Antibody replacements against the ribonuclease P protein

The target is the protein component of ribonuclease P from Gammaproteobacteria, part of the enzyme that matures transfer RNA. The site spans a helix near the C terminus, the tail beyond it, and neighbouring strands and loops.

Target sequence: MTASNPSQALLRRTAGFPRLKRLTKAKDFGRVFANPTRSSDRYFTALSHPNTGNTARLGLTVSRRIARNAVDRNRLKRLVREVFRCQQDLPLLDFVVLANKAAPAAENRVLRDSLQRHFDILVARMD

Starting antibody Fv: VH: QVQLQQPGAELVKPGASVKLSCKASGYTFKYIFINWVKQRPGQGLEWIGNIFAGTGRTHYNEKFKNKATLTVDTSSSTAYMQLSSLTSDDSAVYYCANLSERRNYWGQGTLVTVSA VL: DIVMTQAAPSVPVTPGESVSISCRSSKSLVDVLGDSSLYWFLQRPGQSPQLLIYRASNRFSGVPDRFSGSGSGTAFTLRISRVEAEDVGVYYCLQTWDASYTFGAGTKLELK

This is the structural model for those sequences.
Amino acid sequence: MTASNPSQALLRRTAGFPRLKRLTKAKDFGRVFANPTRSSDRYFTALSHPNTGNTARLGLTVSRRIARNAVDRNRLKRLVREVFRCQQDLPLLDFVVLANKAAPAAENRVLRDSLQRHFDILVARMD
Amino acid sequence: QVQLQQPGAELVKPGASVKLSCKASGYTFKYIFINWVKQRPGQGLEWIGNIFAGTGRTHYNEKFKNKATLTVDTSSSTAYMQLSSLTSDDSAVYYCANLSERRNYWGQGTLVTVSA
Amino acid sequence: DIVMTQAAPSVPVTPGESVSISCRSSKSLVDVLGDSSLYWFLQRPGQSPQLLIYRASNRFSGVPDRFSGSGSGTAFTLRISRVEAEDVGVYYCLQTWDASYTFGAGTKLELK
């Protein structure tokens, strides 16, 4: 199905991170935290755990301890969602991304590179 | 079982280039990083860089970014490292390795000798 | 780049003794979950390196339990209880905290 359909194009524009791709339930977060595959650097800690659904999903958390300014927290959350959305052919994994202390002050390009590397590493650990 | 197969030796002239190969088997190739590591005789290990085989995305140690070029050929499950403008300082064993904590494995290494 | 320091270039040991090998990083390697991106490798004479310890304290599959890792953040220790002849070689620490990985210079374990 291509983006030539107007309804499909509008949906992509208004819901670039649809609810089906979000971790929303506490038990799903708990499953990832109980036995995660992990990748970390000074900007992010990324976790994964296999799921039984039909798509990869993302949960994310930026605590007030990491970024007290709401604008900074929203910027970090948006960057994580953007990088996740642009991944191609992700395995059926639930991902959880946590911001680390160096993330709020870092440039967007640095943060995107870090996140991309974490997704690559977590995919690699499927092998 | 996993393997990373490397040729044993390469003899090259100063100023030339060499392309070292690393053939992976037993892995899902698109899901691995191939790391390259230099070791001069009697010396320690130096990390050169890695490549994610599924996308060709690379990361380099800054020391080697103008010396080494990492590529992959997914159809043959083979990673390559090209070393350019060879000098005697490039004479070393070069390892390829999967440094993952689950399926860690090192190739046997290729001895590159740059003959003056 | 993160500098990894192994202060002792060599450590002589008598078979049956226990030994500790130290590694320090110029920056903290610990994440928000408390794991450190620090690995230990052994290179026996004439062989490729092999993984011993991942994330500071976890033994790789098949590694004898006389090998143990400890430490967090910037200071790490590899302990070898009851050293055997097959433990002779060079021990390297590696950080994978940065996208640019760095090895320590190595510590050679020699039998007296």
């Amino acid at each position: 199905m291509t983006a030539s359909n107007p309804s499909q194009a509008l949906l992509r524009r208004t819901a670039g991170f649809p609810r089906l791709k979000r971790l929303t339930k506490a038990k799903d977060f708990g499953r990832v935290f109980a036995n995660p595959t992990r990748s970390s650097d000074r900007y992010f800690t990324a976790l994964s755990h296999p799921n039984t659904g039909n798509t990869a999903r993302l949960g994310l958390t930026v605590s007030r301890r990491i970024a007290r300014n709401a604008v900074d927290r929203n910027r970090l959350k948006r960057l994580v969602r953007e990088v996740f959305r642009c991944q191609q052919d992700l395995p059926l994994l639930d991902f959880v991304v946590l911001a680390n202390k160096a993330a709020p002050a870092a440039e967007n390009r640095v943060l995107r590179d870090s996140l991309q590397r974490h997704f690559d590493i977590l995919v690699a650990r499927m092998d | 079982q996993v393997q990373l197969q490397q040729p044993g030796a390469e003899l090259v002239k100063p100023g030339a280039s060499v392309k070292l190969s690393c053939k992976a088997s037993g892995y899902t190739f698109k899901y691995i990083f191939i790391n390259w590591v230099k070791q001069r005789p009697g010396q320690g290990l130096e990390w050169i860089g890695n490549i994610f085989a599924g996308t060709g995305r690379t990361h380099y140690n800054e020391k080697f970014k103008n010396k080494a070029t990492l590529t992959v050929d997914t159809s043959s499950s083979t990673a390559y490292m090209q070393l350019s403008s060879l000098t005697s300082d490039d004479s070393a064993v070069y390892y390829c390795a999967n440094l993952s904590e689950r399926r860690n494995y090192w190739g046997q290494g290729t001895l590159v000798t740059v003959s003056a | 780049d993160i500098v990894m320091t192994q202060a002792a270039p060599s450590v002589p040991v008598t078979p049956g003794e226990s030994v500790s090998i130290s590694c320090r990083s110029s920056k903290s390697l610990v994440d928000v979950l408390g794991d450190s991106s620090l690995y230990w490798f052994l290179q026996r004479p004439g062989q490729s390196p092999q993984l011993l310890i991942y994330r500071a304290s976890n033994r790789f599959s098949g590694v004898p339990d006389r090998f143990s890792g400890s430490g967090s953040g910037t200071a790490f220790t590899l302990r070898i209880s009851r050293v055997e002849a097959e433990d002779v070689g060079v021990y390297y620490c590696l950080q994978t905290w940065d996208a640019s990985y760095t090895f320590g210079a190595g510590t050679k374990l020699e039998l007296k």

All structures and outcomes here are computed predictions, not assay results. Numbering is sequential along each chain. Antibody residues are labelled heavy or light, and unlabelled ones are the target's. Each mutant is built on and compared with the incumbent, the best design so far.

The first mutant takes heavy Thr28 to Ile in CDR-H1, where the threonine hydrogen-bonds to Asp127. Computed binding is essentially unchanged, and the incumbent stays. Isoleucine only grazes Asp127, so these bonds to the target's last residue seem dispensable.

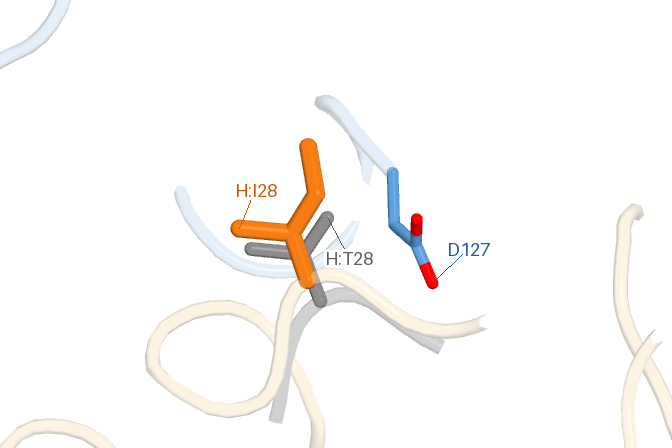
Heavy Thr28 to Ile beside Asp127, with the old side chain gray, the new one orange and target residues blue. Only one of the repeated predictions is pictured each time, with dashes for its possible hydrogen bonds; the discussion ignores those that don't recur across predictions.

Next, heavy Arg57 to Lys accompanies light Tyr39 to Asn. The arginine, in CDR-H2, lies against Gln116 and forms a salt bridge with Asp120; the tyrosine, in CDR-L1, brushes Arg125. The mutant ranks far lower. It yields no reliable model of the complex, so neither replacement can be singled out.

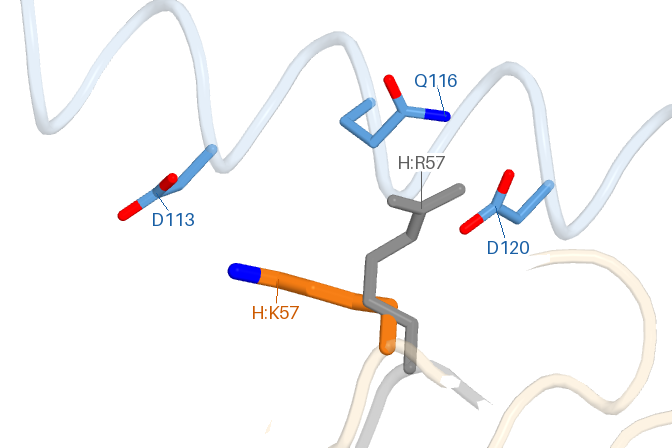
Heavy Arg57 to Lys, with Asp113, Gln116 and Asp120.

Light Asp98 to Glu lengthens a CDR-L3 side chain that scarcely reaches Arg117. This is a better predicted binder and becomes the incumbent. The glutamate rests on Arg42 and forms a salt bridge with it, probably thanks to the extra methylene. CDR-L1 also gains hydrogen bonds, light Asp31 to Thr45 and light Val32, through backbone, to Asn100.

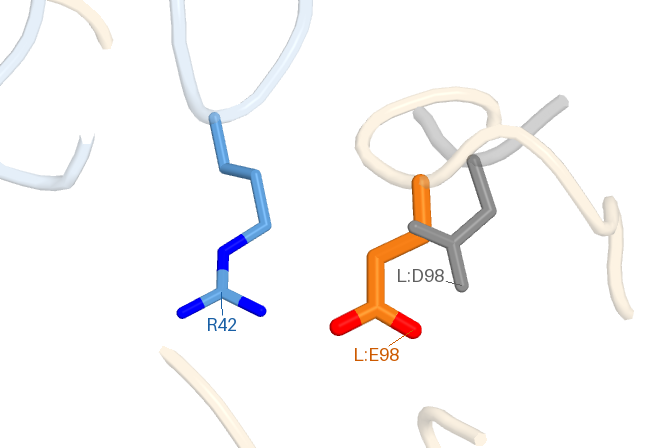
Light Asp98 to Glu, with Arg42.

Light Glu98 to Gly then removes the side chain paired with Arg42. Computed binding goes down sharply. Glycine makes no lasting contact, and heavy Glu101 loses its salt bridge to Arg125. The missing charge is a likely cause, perhaps compounded by a looser loop.

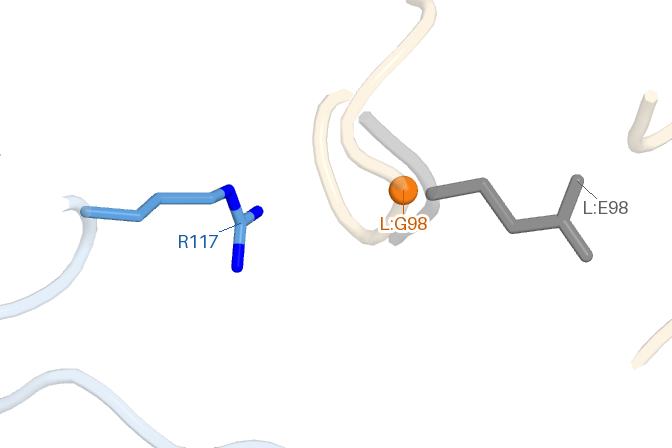
Light Glu98 to Gly, with Arg117 and the old binder overlaid on the new pose.

Heavy Arg102 to Gln alters a CDR-H3 residue just within reach of Arg125 and Asp127. The mutant ranks level with the incumbent and is not kept. Glutamine only skims Thr37 and Arg125, suggesting that the charge here matters little.

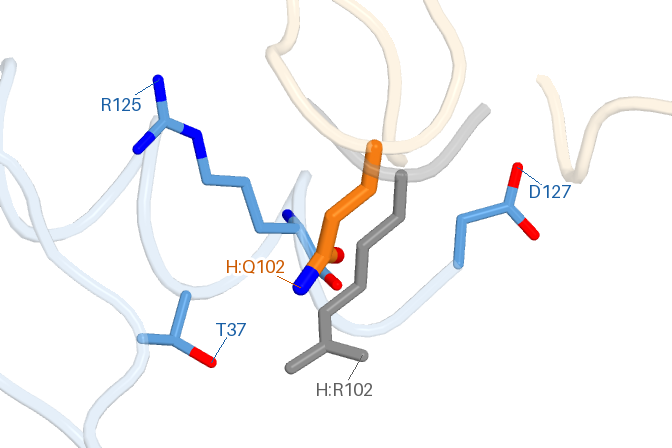
Heavy Arg102 to Gln, with Thr37, Arg125 and Asp127.

Light Val32 to Ile enlarges a CDR-L1 residue that sits against Ile66 and Leu98 and has the backbone bond to Asn100. It underperforms in silico. Isoleucine lies on Thr45 instead, while light Asp31 loses its bond to Thr45 and light Leu33 leaves Phe33. The spot appears too snug for another carbon.

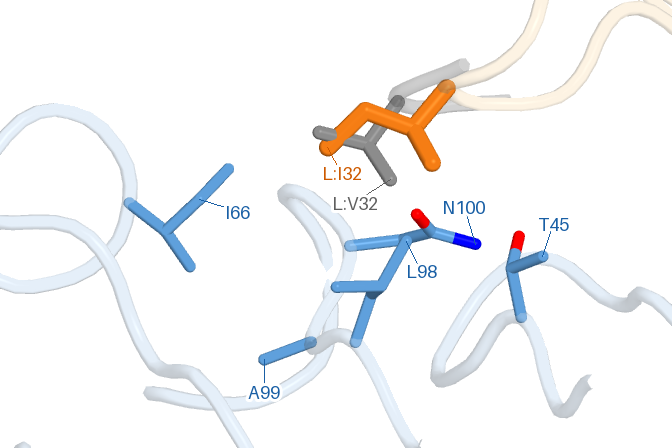
Light Val32 to Ile, with Thr45, Ile66, Leu98 and Asn100.

Light Ala99 to Glu puts an acid where the CDR-L3 alanine touches Arg117. The result is a much poorer predicted binder. Glutamate still meets Arg117 but forms no salt bridge, and light Leu33 and light Trp97 lose contact with Phe33 and Asn100, respectively. Crowding is possible, though the contacts hardly explain so large a fall.

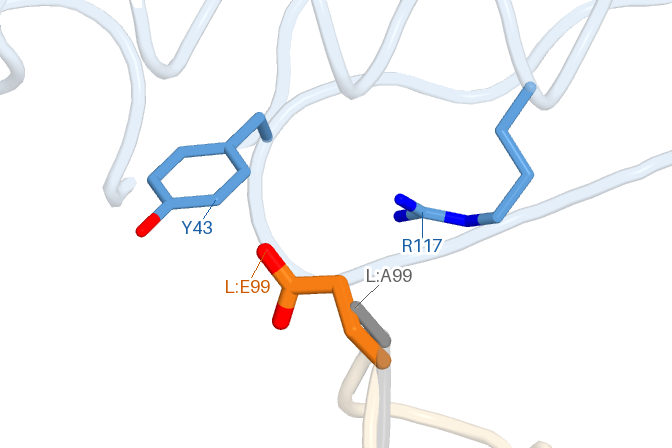
Light Ala99 to Glu, with Tyr43 and Arg117.

Light Asp35 to Asn neutralises the CDR-L1 partner in a salt bridge with Arg38. Computed binding holds about steady, and the incumbent remains. Asparagine keeps only a glancing contact, so this ion pair seems to contribute little.

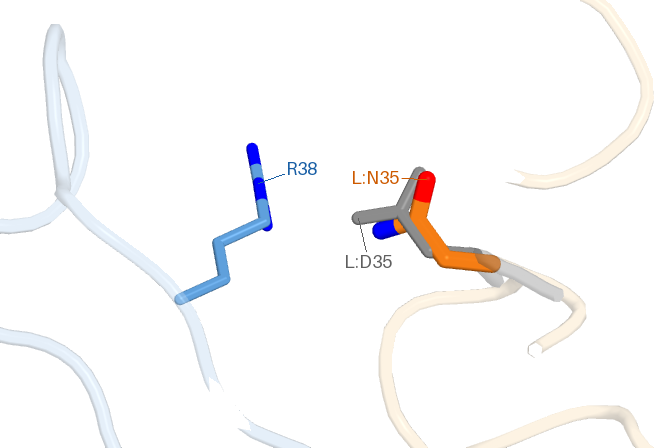
Light Asp35 to Asn, with Arg38.

Heavy Tyr31 to Ile replaces a CDR-H1 ring lying on Val123 and Asp127. The prediction finds little difference, and tyrosine stays. Isoleucine covers the same residues, which suggests that this contact needs no aromatic ring.

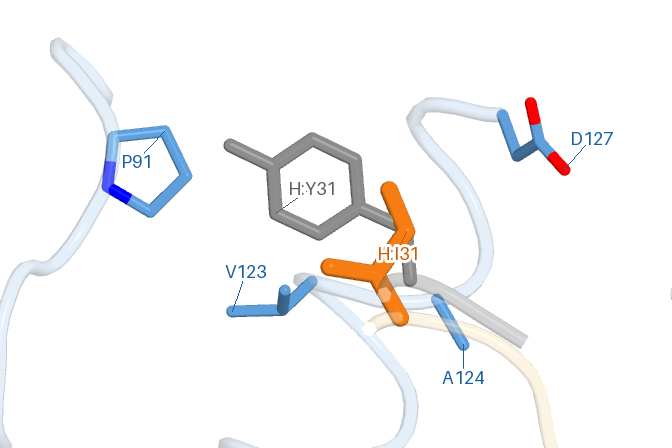
Heavy Tyr31 to Ile, with Pro91, Val123, Ala124 and Asp127.

Heavy Arg103 to Leu is paired with light Leu33 to Tyr. The CDR-H3 arginine forms a salt bridge with Asp127; the CDR-L1 leucine nestles among Phe33, Thr45, Leu47 and Leu98. The mutant comes out behind in the prediction. Heavy Leu103 touches Asp127 without the charge pairing, light Tyr33 lies on Arg38 and Leu47, and the pose shifts, bringing CDR-H1 to Asp89 and Pro91. Tyrosine may be too bulky for the hydrophobic patch, but either replacement could be responsible.

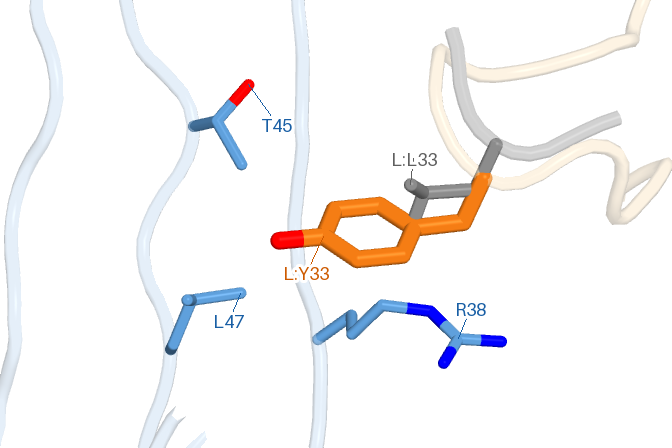
Light Leu33 to Tyr, with Arg38, Thr45 and Leu47 and the old binder overlaid on the new pose.

Heavy Phe52 to Glu exchanges the CDR-H2 ring covering Asp120, Val123 and Ala124 on the helix. Computed binding goes down. The glutamate sits close to Asp120, probably trading nonpolar packing for repulsion between acids.

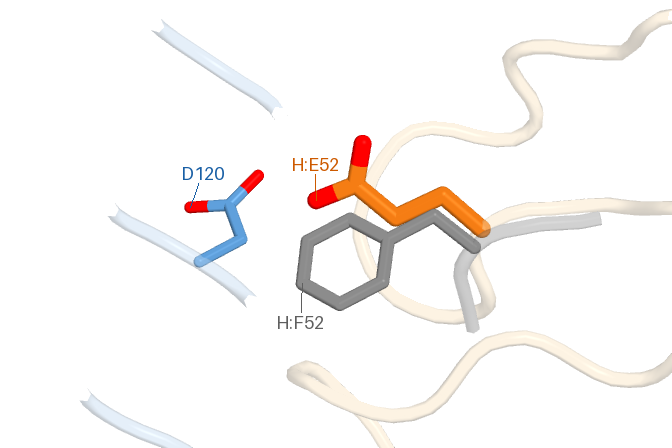
Heavy Phe52 to Glu, with Asp120 and the old binder overlaid on the new pose.

Heavy Arg57 to Asn comes with light Ser37 to Gly. The arginine holds Gln116 and Asp120, while the CDR-L1 serine grazes Ser40. This mutant ranks far lower. Asparagine offers Asp120 a hydrogen bond in place of the salt bridge, and glycine has no stable contact. Both mutants lacking heavy Arg57 fare badly, hinting that its reach and forked, charged tip matter, but each carries a second replacement.

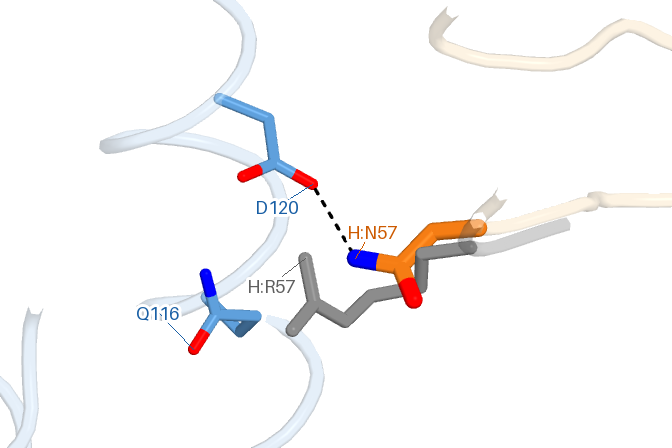
Heavy Arg57 to Asn, with Gln116 and Asp120.

Heavy Arg102 to Lys is combined with light Val32 to Pro. The arginine is marginal to Arg125 and Asp127, whereas the valine engages Ile66, Leu98 and Asn100. The pair falls far behind in the prediction. Lysine settles on Asp127, but proline only brushes Ser40, Thr45 and Asn100. Since heavy position 102 tolerates glutamine, suspicion falls on proline, which constrains the loop and lacks a backbone NH.

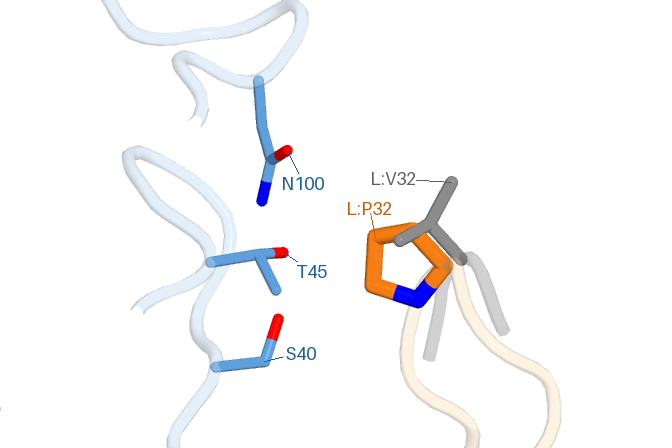
Light Val32 to Pro, with Ser40, Thr45 and Asn100 and the old binder overlaid on the new pose.

Heavy Phe33 to Glu replaces a CDR-H1 ring pressed against Asp120, Ile121 and Ala124. It outperforms the incumbent in silico and takes its place. The glutamate forms a salt bridge with Arg125, which heavy Glu101 gives up, and heavy Phe52 picks up Ile121. Position 33 may be the better place from which to pair with that arginine, with a neighbouring ring making up some lost packing.

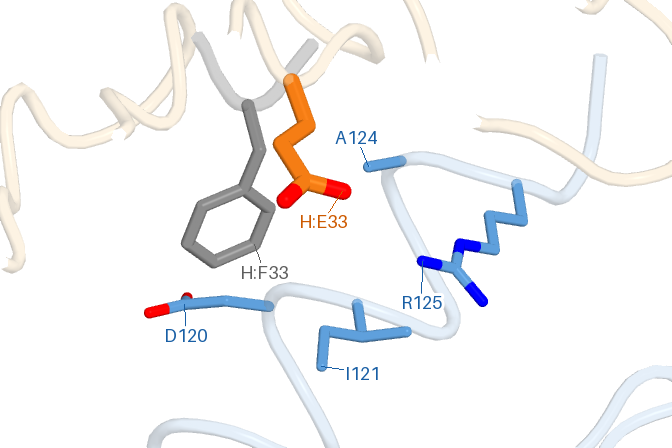
Heavy Phe33 to Glu, with Asp120, Ile121, Ala124 and Arg125.

Heavy Thr55 to Ser trims a CDR-H2 residue at the fringe of Asp120. It ranks about the same and is not carried forward. Serine is equally peripheral, so the methyl group seems unimportant, although light Tyr39 gains a hydrogen bond to Arg125 in this model.

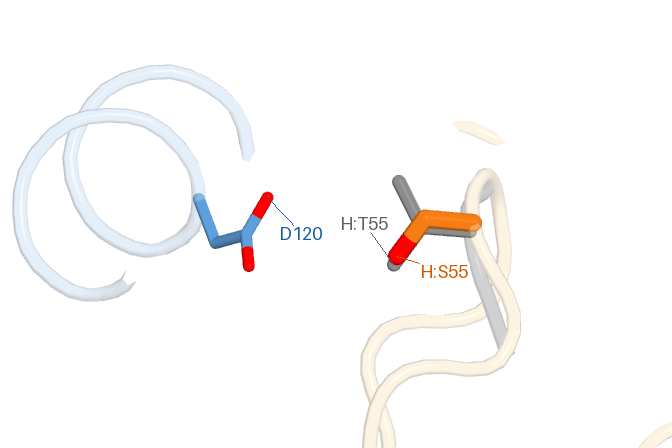
Heavy Thr55 to Ser, with Asp120.

Light Tyr39 to Phe removes the hydroxyl from a ring that only just meets Arg125. This is a poorer predicted binder. Phenylalanine has no persistent target contact. The tyrosine hydroxyl may help hold Arg125, though so faint a contact explains the loss only partly.

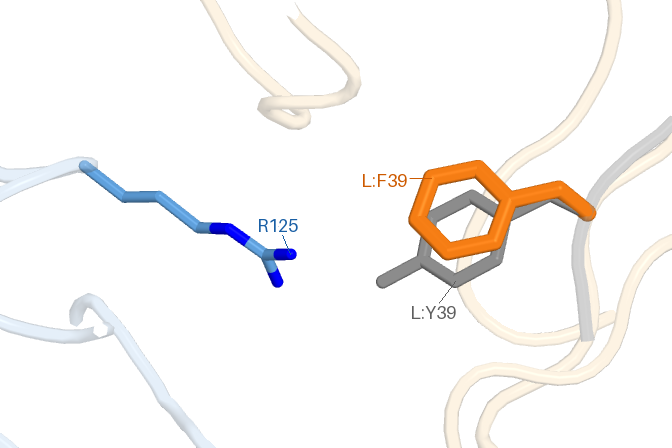
Light Tyr39 to Phe, with Arg125.

Heavy Tyr31 to Arg is made together with heavy Ser100 to Gly. The tyrosine now lies on Pro91, Val123 and Met126; the CDR-H3 serine skims Arg125. Computed binding goes up, and both replacements are kept. Arginine retains Val123 and Met126, presumably through its aliphatic stem. Glycine stays marginal, but adjacent heavy Leu99 gains a backbone hydrogen bond to Arg125, while heavy Arg103 loses its salt bridge to Asp127. Glycine may let the loop settle closer, though neither replacement is tested alone.

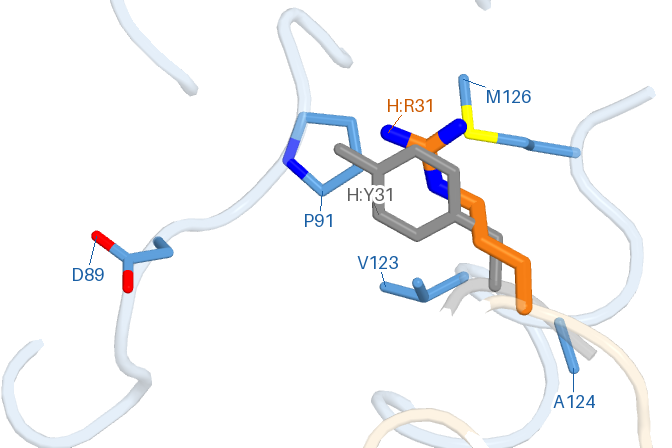
Heavy Tyr31 to Arg, with Asp89, Pro91, Val123, Ala124 and Met126.

This is the best design overall, a far better predicted binder than the start, with a confidently modelled interface. It carries light Asp98 to Glu, heavy Phe33 to Glu, heavy Tyr31 to Arg and heavy Ser100 to Gly.

Final antibody Fv: VH: QVQLQQPGAELVKPGASVKLSCKASGYTFKRIEINWVKQRPGQGLEWIGNIFAGTGRTHYNEKFKNKATLTVDTSSSTAYMQLSSLTSDDSAVYYCANLGERRNYWGQGTLVTVSA VL: DIVMTQAAPSVPVTPGESVSISCRSSKSLVDVLGDSSLYWFLQRPGQSPQLLIYRASNRFSGVPDRFSGSGSGTAFTLRISRVEAEDVGVYYCLQTWEASYTFGAGTKLELK

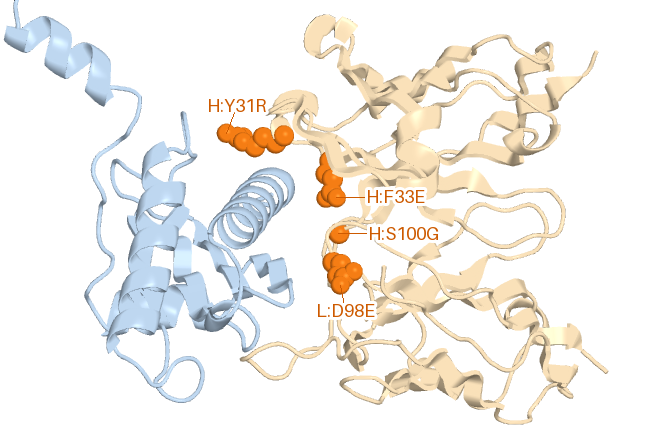
The final complex, with the target pale blue, the binder pale orange and side chains that differ from the start as orange spheres.

Along the helix, the predictions favor glutamate at heavy 33 facing Arg125, supported by light Tyr39, with heavy Phe52 over Ile121 and Ala124 and, less certainly, heavy Arg57 on Asp120. Heavy 31 accepts varied side chains that can cover Val123. On the strands, they favor compact aliphatic residues, light Val32 and light Leu33, against Ile66, Leu47 and Leu98. Glutamate is preferred at light 98, although its bridge to Arg42 is not evident in the final model, and alanine at light 99. Polar contacts to Asp127 and Arg38 appear expendable. The things to avoid are an acid at heavy 52 or light 99, glycine at light 98, and extra bulk or, probably, proline at the tip of CDR-L1.